# Side-chain replacements in an antibody against a RelE/ParE family toxin

The surface this antibody covers runs from the toxin's N-terminus along a beta strand and onto neighbouring helices, mixing hydrophobic side chains with charged ones. The target is a type II toxin-antitoxin system RelE/ParE family toxin from Bacteroidota, possibly one domain of the full protein.

Target sequence: MVYAITFRDKVIKSLMKINEPFYSAIKKQIYDLADNPRPQGYRKLKGRKGYRIRVGDYRVIYEIFDHVLLIEVVDLGHRKDIYD

Starting antibody Fv: VH: QVQLQQSDAELVKPGASVKISCKASGYKISSISMHWAKQKPEQGLEWIGYIWAFDGFTKYNEKFKGKATLTADKSSSTAYMQLNSLTSEDSAVYFCKRGYYLHWGQGTTLTVSS VL: DIQMTQSPASLSVSVGETVTITCRASENIKNNLAWYQQKQGKSPQLLVYAADKLADGVPSRFSGSGSGTQYSLKINSLQSEDFGSYYCQHVSRKLNTFGGGTRLEIK

Predicted structure:
């Protein structure tokens, strides 16, 4: 199934500050969620809604809406700056 | 309430270019890809491609590479499609569309007449 | 490229009848198929996604089915507002291919 990817505004702002090669790597991992919303190395968050994947020292927090084939990317940041 | 408002119908001569606009309201245009499709009477729908407005990344149907150019302006919340070197085969209704499954614009009729 | 063959091209039916429209893919598309309804002069409207999931607000008389290369849209007890055109689409990150369409006309 192909999921539509959506970004919260703060995620776009964070992403646009990230330099290559991490900018492209993070985008690729996010876009690949469209084909597989629960990829190898994903983790369901405890105590809150959502899932997490890692790209280098960055963490991507996202929510899956299987019933409407939608993924919302809700947070992005350096590993030390994101709380679970 | 999400709306996609497209520019008015165009009547143009062969060889010209046209730029069709799609103004998004009710959401941030950068939050999801904007898709474009072509519909000819009797020939149905064809997908043209998509754009991500926040960085301009595009993906095209190979058939439309060189014919269509997708752009977006975040500040005006508007996506654009330019069609070049127009022929009668480009006469169609063109739609913008929010992501794979969501809202469609109302369509823009293009008539290329010699 | 994946080709989508939709049939029939047109169909004349009466209100109250049951209609089945089919869509065949040139290769396995793994249920990545959407169905759209388009009324004359309007933009397409999503009916079904992922082959069998009904979009919000779509009447339960519509249903999608199929797998692999063979997919169907069924309309039970046709209503007057159901006349128009129907399209299938293979939804893909690479190339999105529409079927040729089915025009559903009142008999």
């Amino acid at each position: 199934m192909v999921y539509a990817i959506t970004f919260r505004d703060k995620v776009i702002k964070s992403l646009m500050k990230i330099n290559e090669p991490f900018y492209s790597a993070i985008k690729k991992q996010i876009y690949d969620l469209a084909d597989n919303p629960r990829p190898q190395g994903y983790r369901k968050l405890k105590g809150r809604k959502g899932y997490r994947i890692r790209v280098g020292d960055y963490r991507v927090i996202y929510e899956i809406f299987d019933h409407v084939l939608l993924i919302e990317v809700v947070d992005l940041g350096h590993r030390k700056d994101i709380y679970d | 309430q999400v709306q996609l408002q497209q520019s008015d119908a165009e009547l143009v001569k062969p060889g010209a270019s046209v730029k069709i606009s799609c103004k998004a309201s009710g959401y941030k245009i950068s939050s999801i890809s904007m898709h474009w499709a072509k519909q000819k009477p009797e020939q149905g729908l064809e997908w043209i491609g998509y754009i991500w407005a926040f960085d301009g990344f595009t993906k095209y149907n190979e058939k439309f590479k060189g014919k269509a150019t997708l752009t977006a302006d975040k500040s005006s919340s508007t996506a654009y499609m330019q069609l070049n070197s127009l022929t009668s085969e480009d006469s169609a209704v063109y739609f913008c569309k929010r992501g794979y499954y969501l809202h469609w614009g109302q369509g823009t009729t293009l008539t290329v007449s010699s | 490229d994946i080709q989508m063959t939709q049939s029939p091209a047109s169909l004349s039916v009466s209100v109250g009848e049951t209609v089945t429209i089919t869509c065949r893919a040139s290769e396995n598309i793994k249920n990545n198929l959407a169905w759209y309804q388009q009324k004359q002069g309007k933009s397409p409207q999503l009916l079904v996604y992922a082959a069998d999931k009904l979009a919000d607000g779509v009447p339960s008389r519509f249903s999608g089915s199929g797998s692999g290369t063979q997919y169907s849209l069924k309309i039970n007890s046709l209503q007057s507002e159901d006349f128009g055109s129907y399209y299938c689409q293979h939804v893909s990150r690479k190339l999105n291919t529409f079927g040729g369409g089915t025009r559903l006309e009142i008999k």

All structures and binding changes here are computed from modelled interfaces, not measured. Residues are numbered sequentially along each chain, without an antibody numbering scheme. Each mutant is compared with the template, meaning the best design so far.

## Heavy-chain S33A

Heavy-chain Ser33, in CDR-H1, has no lasting contact with the toxin. With alanine there, the mutant is a better predicted binder, and it becomes the template. Alanine makes no steady contact either, so the contacts leave the gain unexplained.

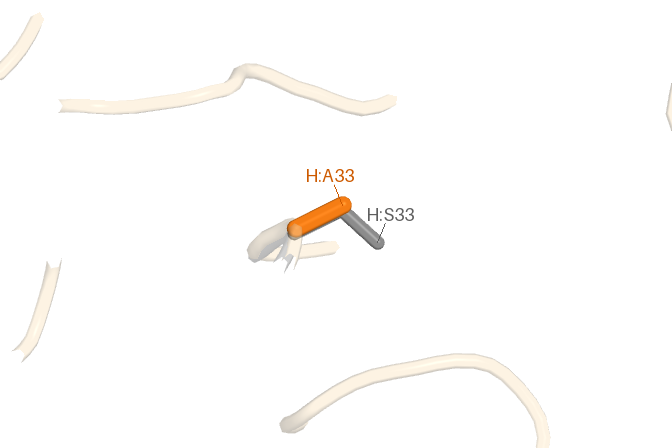
Heavy-chain S33A, with the old side chain in gray and the new in orange; target residues, blue in these close-ups, are too distant to be drawn here. Only one of the repeated predictions is pictured each time, with dashes for its possible hydrogen bonds; the text follows the consensus of the predictions, so the two can differ.

## Heavy-chain I32K

Next door, heavy-chain Ile32 rests against Thr6 in the target's strand. The lysine mutant comes out far behind in the prediction. Lysine still reaches Thr6, while light-chain Asn32 gains contact with target Val2 and light-chain Tyr49 loses its packing with target His67. A flexible, charged side chain may fit poorly where a branched hydrophobic one supports the loop.

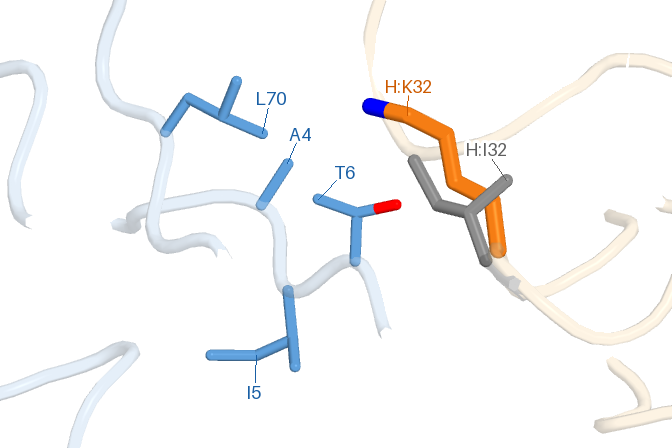
Heavy-chain I32K beside target Ala4, Ile5, Thr6 and Leu70.

## Heavy-chain F54P

Heavy-chain Phe54, in CDR-H2, lies in a hydrophobic patch formed by target Phe7, Ile12, Leu15 and Met16. Proline in its place is inferior by the score. It keeps only Ile12, and heavy-chain Trp52 trades its packing with target Ile5 and Tyr31 for Lys27. Proline is probably too small to cover the patch.

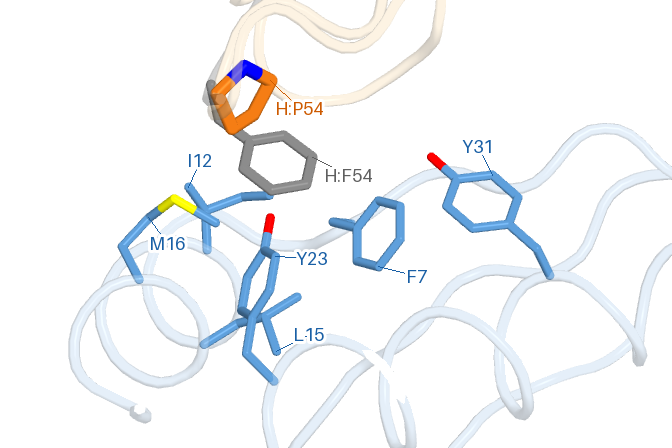
Heavy-chain F54P with target Phe7, Ile12, Leu15, Met16, Tyr23 and Tyr31.

## Heavy-chain F54L

The same phenylalanine, spanning the same patch, now becomes leucine. This mutant is a much poorer predicted binder. Leucine touches Ile12 and Met16 but misses Phe7 and Leu15, while heavy-chain Lys28 and Ser30 pick up target Asp9 and Ile12, respectively. Both replacements suggest that the patch needs the breadth of an aromatic ring, though the contacts do not explain why leucine costs more than proline.

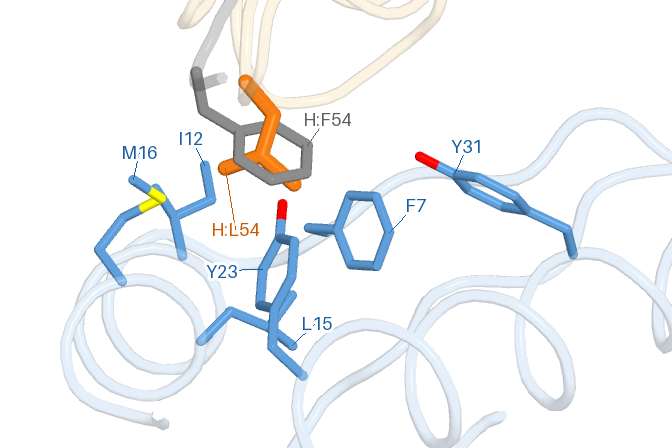
Heavy-chain F54L among target Phe7, Ile12, Leu15 and Met16.

## Light-chain V91H

Light-chain Val91, in CDR-L3, sits against target Val2. Histidine here is greatly inferior by the score. It only grazes Val2, and despite new packing elsewhere, the hydrogen bonds from heavy-chain Tyr101 to the Val2 backbone and from light-chain Asn32 to the Met1 backbone disappear. Tyr101 also leaves target Leu69. The larger, polar ring likely disturbs the seating of the toxin's N-terminus.

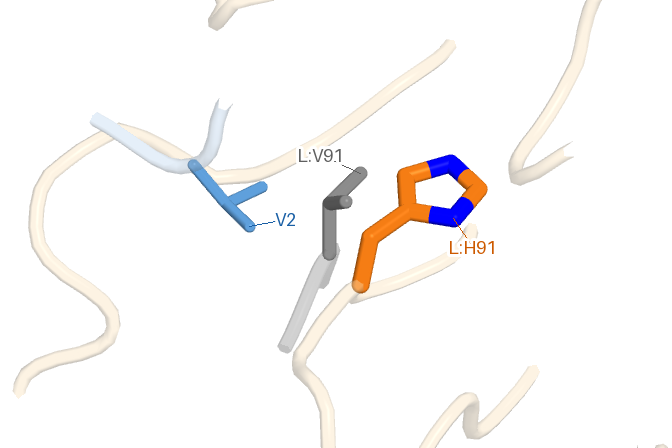
Light-chain V91H next to target Val2.

## Heavy-chain S31A

Heavy-chain Ser31, in CDR-H1, forms a backbone-to-backbone hydrogen bond with target Phe7. The alanine mutant comes out level in the prediction, so the template keeps serine. Alanine preserves that bond, and its backbone also bonds to target Thr6. Because these interactions use the main chain, the serine hydroxyl appears dispensable.

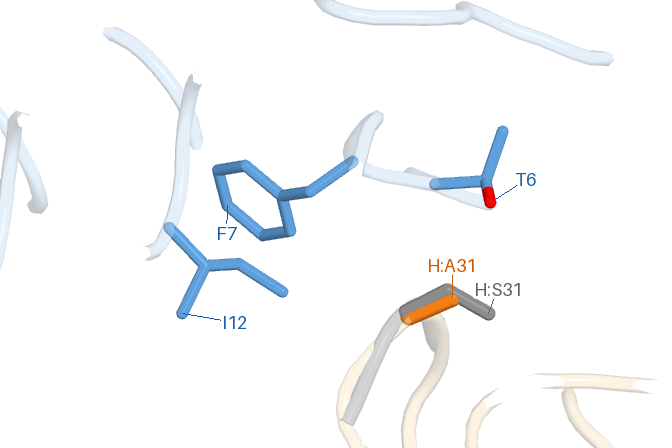
Heavy-chain S31A alongside target Thr6, Phe7 and Ile12.

## Light-chain S92W

Light-chain Ser92, in CDR-L3, just brushes target Val2. Tryptophan makes the antibody a far poorer predicted binder. Its ring contacts target Val2 and Asp35, and heavy-chain Lys28 reaches target Asp9. Added contact need not be favorable: the bulky ring may crowd the N-terminus or shield the Asp35 carboxylate from water.

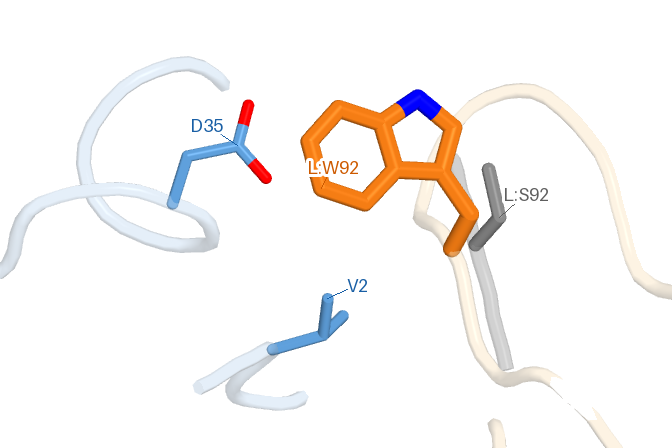
Light-chain S92W with target Val2 and Asp35.

## Heavy-chain Y100D

Heavy-chain Tyr100, in CDR-H3, leans on target Val2 and Ala4. With aspartate, the mutant is about equal by the score and is not carried forward. Aspartate retains only a faint contact with Ala4, and light-chain Tyr49 loses its packing with target His67. The Tyr100 ring seems to contribute less than its contacts suggest.

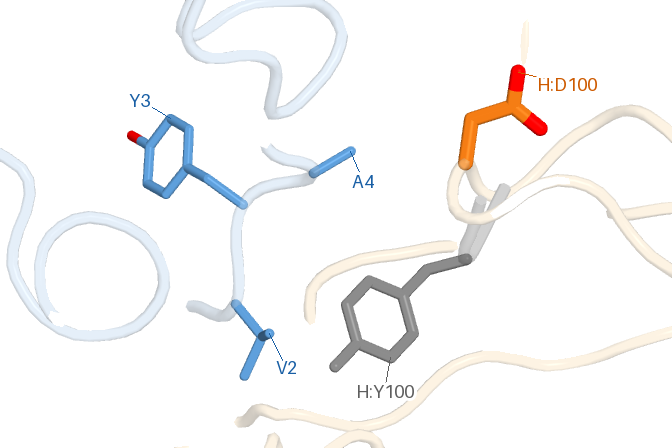
Heavy-chain Y100D near target Val2, Tyr3 and Ala4.

## Heavy-chain F57D

Heavy-chain Phe57, in CDR-H2, makes only glancing contact with Lys27 on a target helix. The aspartate mutant comes out ahead in the prediction and becomes the template. Asp57 forms a salt bridge with Lys27, which heavy-chain Asp55 also engages. The likely benefit is that a little-used hydrophobic ring gives way to a charge complementary to its neighbour.

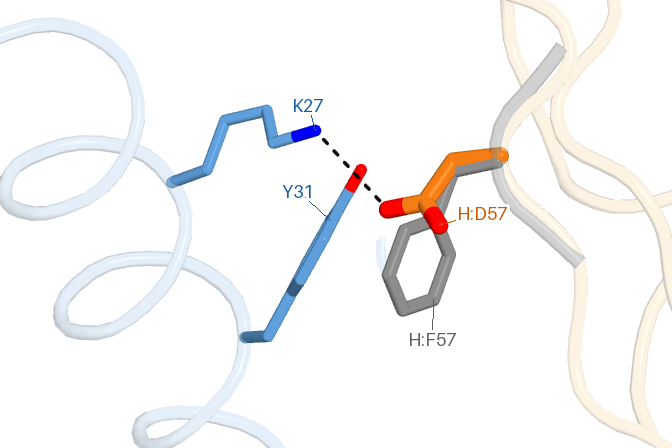
Heavy-chain F57D beside target Lys27 and Tyr31.

## Heavy-chain S31Y

In the current template, the backbone of heavy-chain Ser31 hydrogen-bonds to target Thr6 and Phe7. Tyrosine at this position gives a poorer predicted binder. It keeps those bonds and adds packing against target Asp9 and Ile12, but heavy-chain Trp52 loses its hydrogen bond to target Tyr31. Since alanine is tolerated, bulk may be the problem, perhaps by nudging the neighbouring loop.

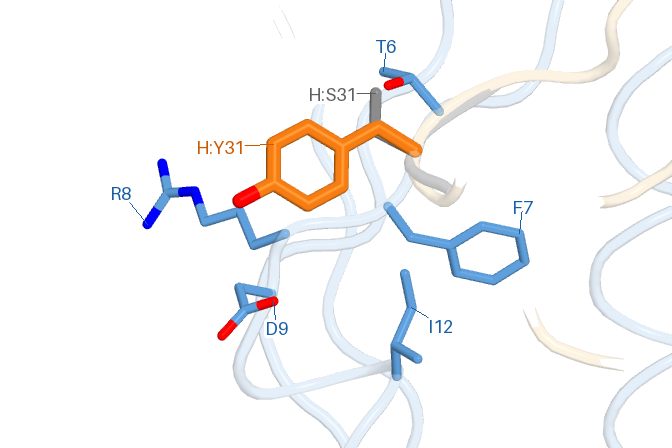
Heavy-chain S31Y with target Thr6, Phe7, Arg8, Asp9 and Ile12.

## Heavy-chain W52F

Heavy-chain Trp52, in CDR-H2, lies against target Ile5, Phe7 and Tyr31 and hydrogen-bonds to that tyrosine. The phenylalanine mutant falls behind in the prediction. It still meets Phe7 and Tyr31 but loses Ile5 and the hydrogen bond. Tryptophan's larger ring and its NH donor may both matter, and this replacement removes them together.

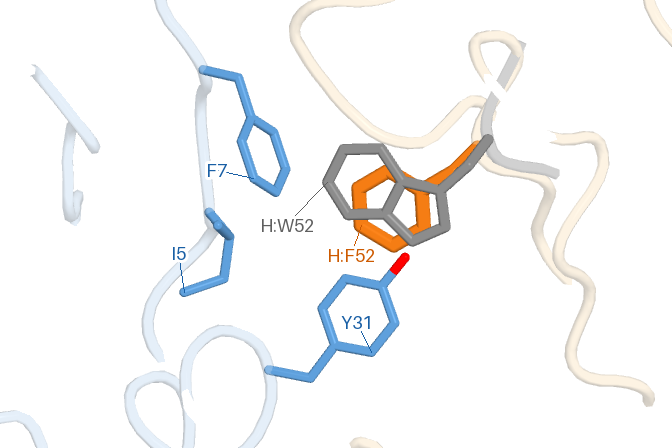
Heavy-chain W52F against target Ile5, Phe7 and Tyr31.

## Heavy-chain D55P

Heavy-chain Asp55, in CDR-H2, touches target Met16 and Tyr23, hydrogen-bonds to Tyr23 and forms a salt bridge with Lys27. By the score, proline is far inferior. It merely rests against Lys27. Heavy-chain Asp57 takes over from Trp52 in bonding to target Tyr31, and heavy-chain Tyr100 gains target Tyr3, but heavy-chain Phe54 loses target Phe7. Proline removes the charge and restricts the backbone, so it probably costs both polar interactions and loop shape.

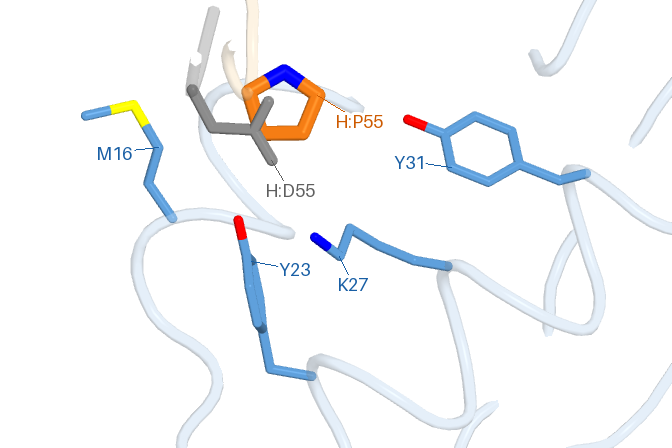
Heavy-chain D55P with target Met16, Tyr23, Lys27 and Tyr31.

## Light-chain Y49S

Light-chain Tyr49, a framework residue, contacts target His67 and Leu69 and hydrogen-bonds to the His67 backbone. Serine proves superior by the score, and this mutant becomes the template. Ser49 gives up His67 and only skims Leu69. Those losses do not explain the gain, although the smaller side chain might relieve crowding at this edge of the interface.

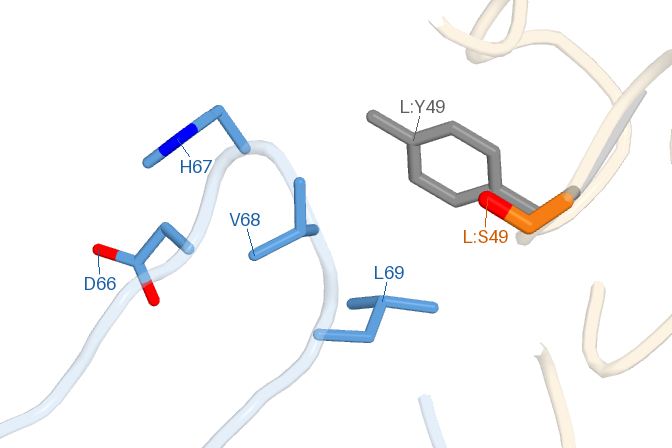
Light-chain Y49S near target Asp66, His67, Val68 and Leu69.

## Heavy-chain S30V

Heavy-chain Ser30, in CDR-H1, is at the fringe of target Ile12. The valine mutant is neither a better nor a poorer predicted binder, and serine stays. Valine does settle against Ile12, but a little extra hydrophobic contact at the rim of the patch seems to add little.

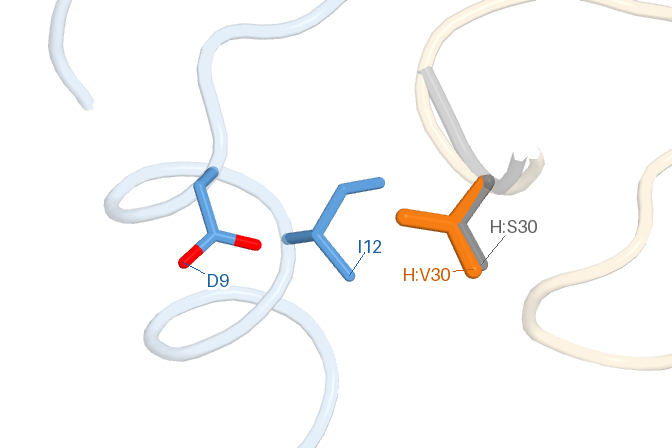
Heavy-chain S30V beside target Asp9 and Ile12.

## Light-chain K53R

Light-chain Lys53, in CDR-L2, lies along target Met1. Arginine leaves the prediction essentially unchanged, so the template keeps lysine. Arg53 hydrogen-bonds to the backbone of target Asp66 instead of contacting Met1. The charge is conserved, and one peripheral interaction plausibly offsets the other.

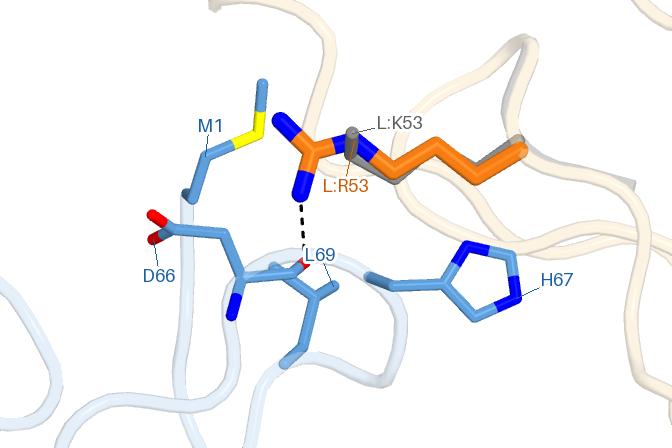
Light-chain K53R with target Met1, Asp66, His67 and Leu69.

## The resulting design

The best design carries heavy-chain S33A and F57D and light-chain Y49S. It is a far better predicted binder than the starting antibody, and its interface is modelled with confidence.

Final sequence: VH: QVQLQQSDAELVKPGASVKISCKASGYKISSIAMHWAKQKPEQGLEWIGYIWAFDGDTKYNEKFKGKATLTADKSSSTAYMQLNSLTSEDSAVYFCKRGYYLHWGQGTTLTVSS VL: DIQMTQSPASLSVSVGETVTITCRASENIKNNLAWYQQKQGKSPQLLVSAADKLADGVPSRFSGSGSGTQYSLKINSLQSEDFGSYYCQHVSRKLNTFGGGTRLEIK

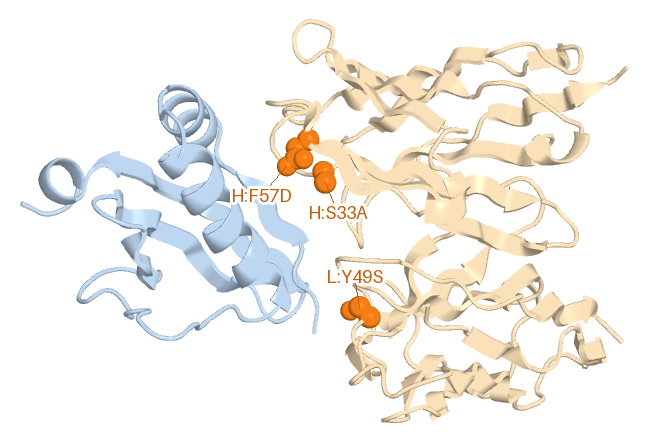
The whole final complex, with the target pale blue, the binder pale orange and the side chains that differ from the start as orange spheres.

## What this target wants from a binder

The predictions favor an aromatic core in CDR-H2. Heavy-chain Phe54 covers target Phe7, Ile12, Leu15 and Met16, while heavy-chain Trp52 spans target Ile5, Phe7 and Tyr31. Beside them, aspartates at heavy-chain positions 55 and 57 complement target Lys27. Along the target's strand, heavy-chain position 31 bonds through its backbone and suits a small side chain, with isoleucine favored over lysine at 32 and alanine over serine at 33.

At the toxin's N-terminus, the predictions favor compact residues at light-chain positions 91 and 92, with heavy-chain Tyr101 and light-chain Asn32 hydrogen-bonding to the target backbone. Light-chain Arg93 pairs with target Asp32 and Asp35, although these last three binder residues remain untested by replacement. Serine is favored over tyrosine at light-chain position 49, whereas heavy-chain positions 30 and 100 and light-chain position 53 tolerate the changes tried.

The changes to avoid, according to the predictions, are shrinking heavy-chain Trp52 or Phe54, putting proline at heavy-chain 54 or 55, and adding large rings at heavy-chain 31 or light-chain 91 and 92, even when they create new contacts.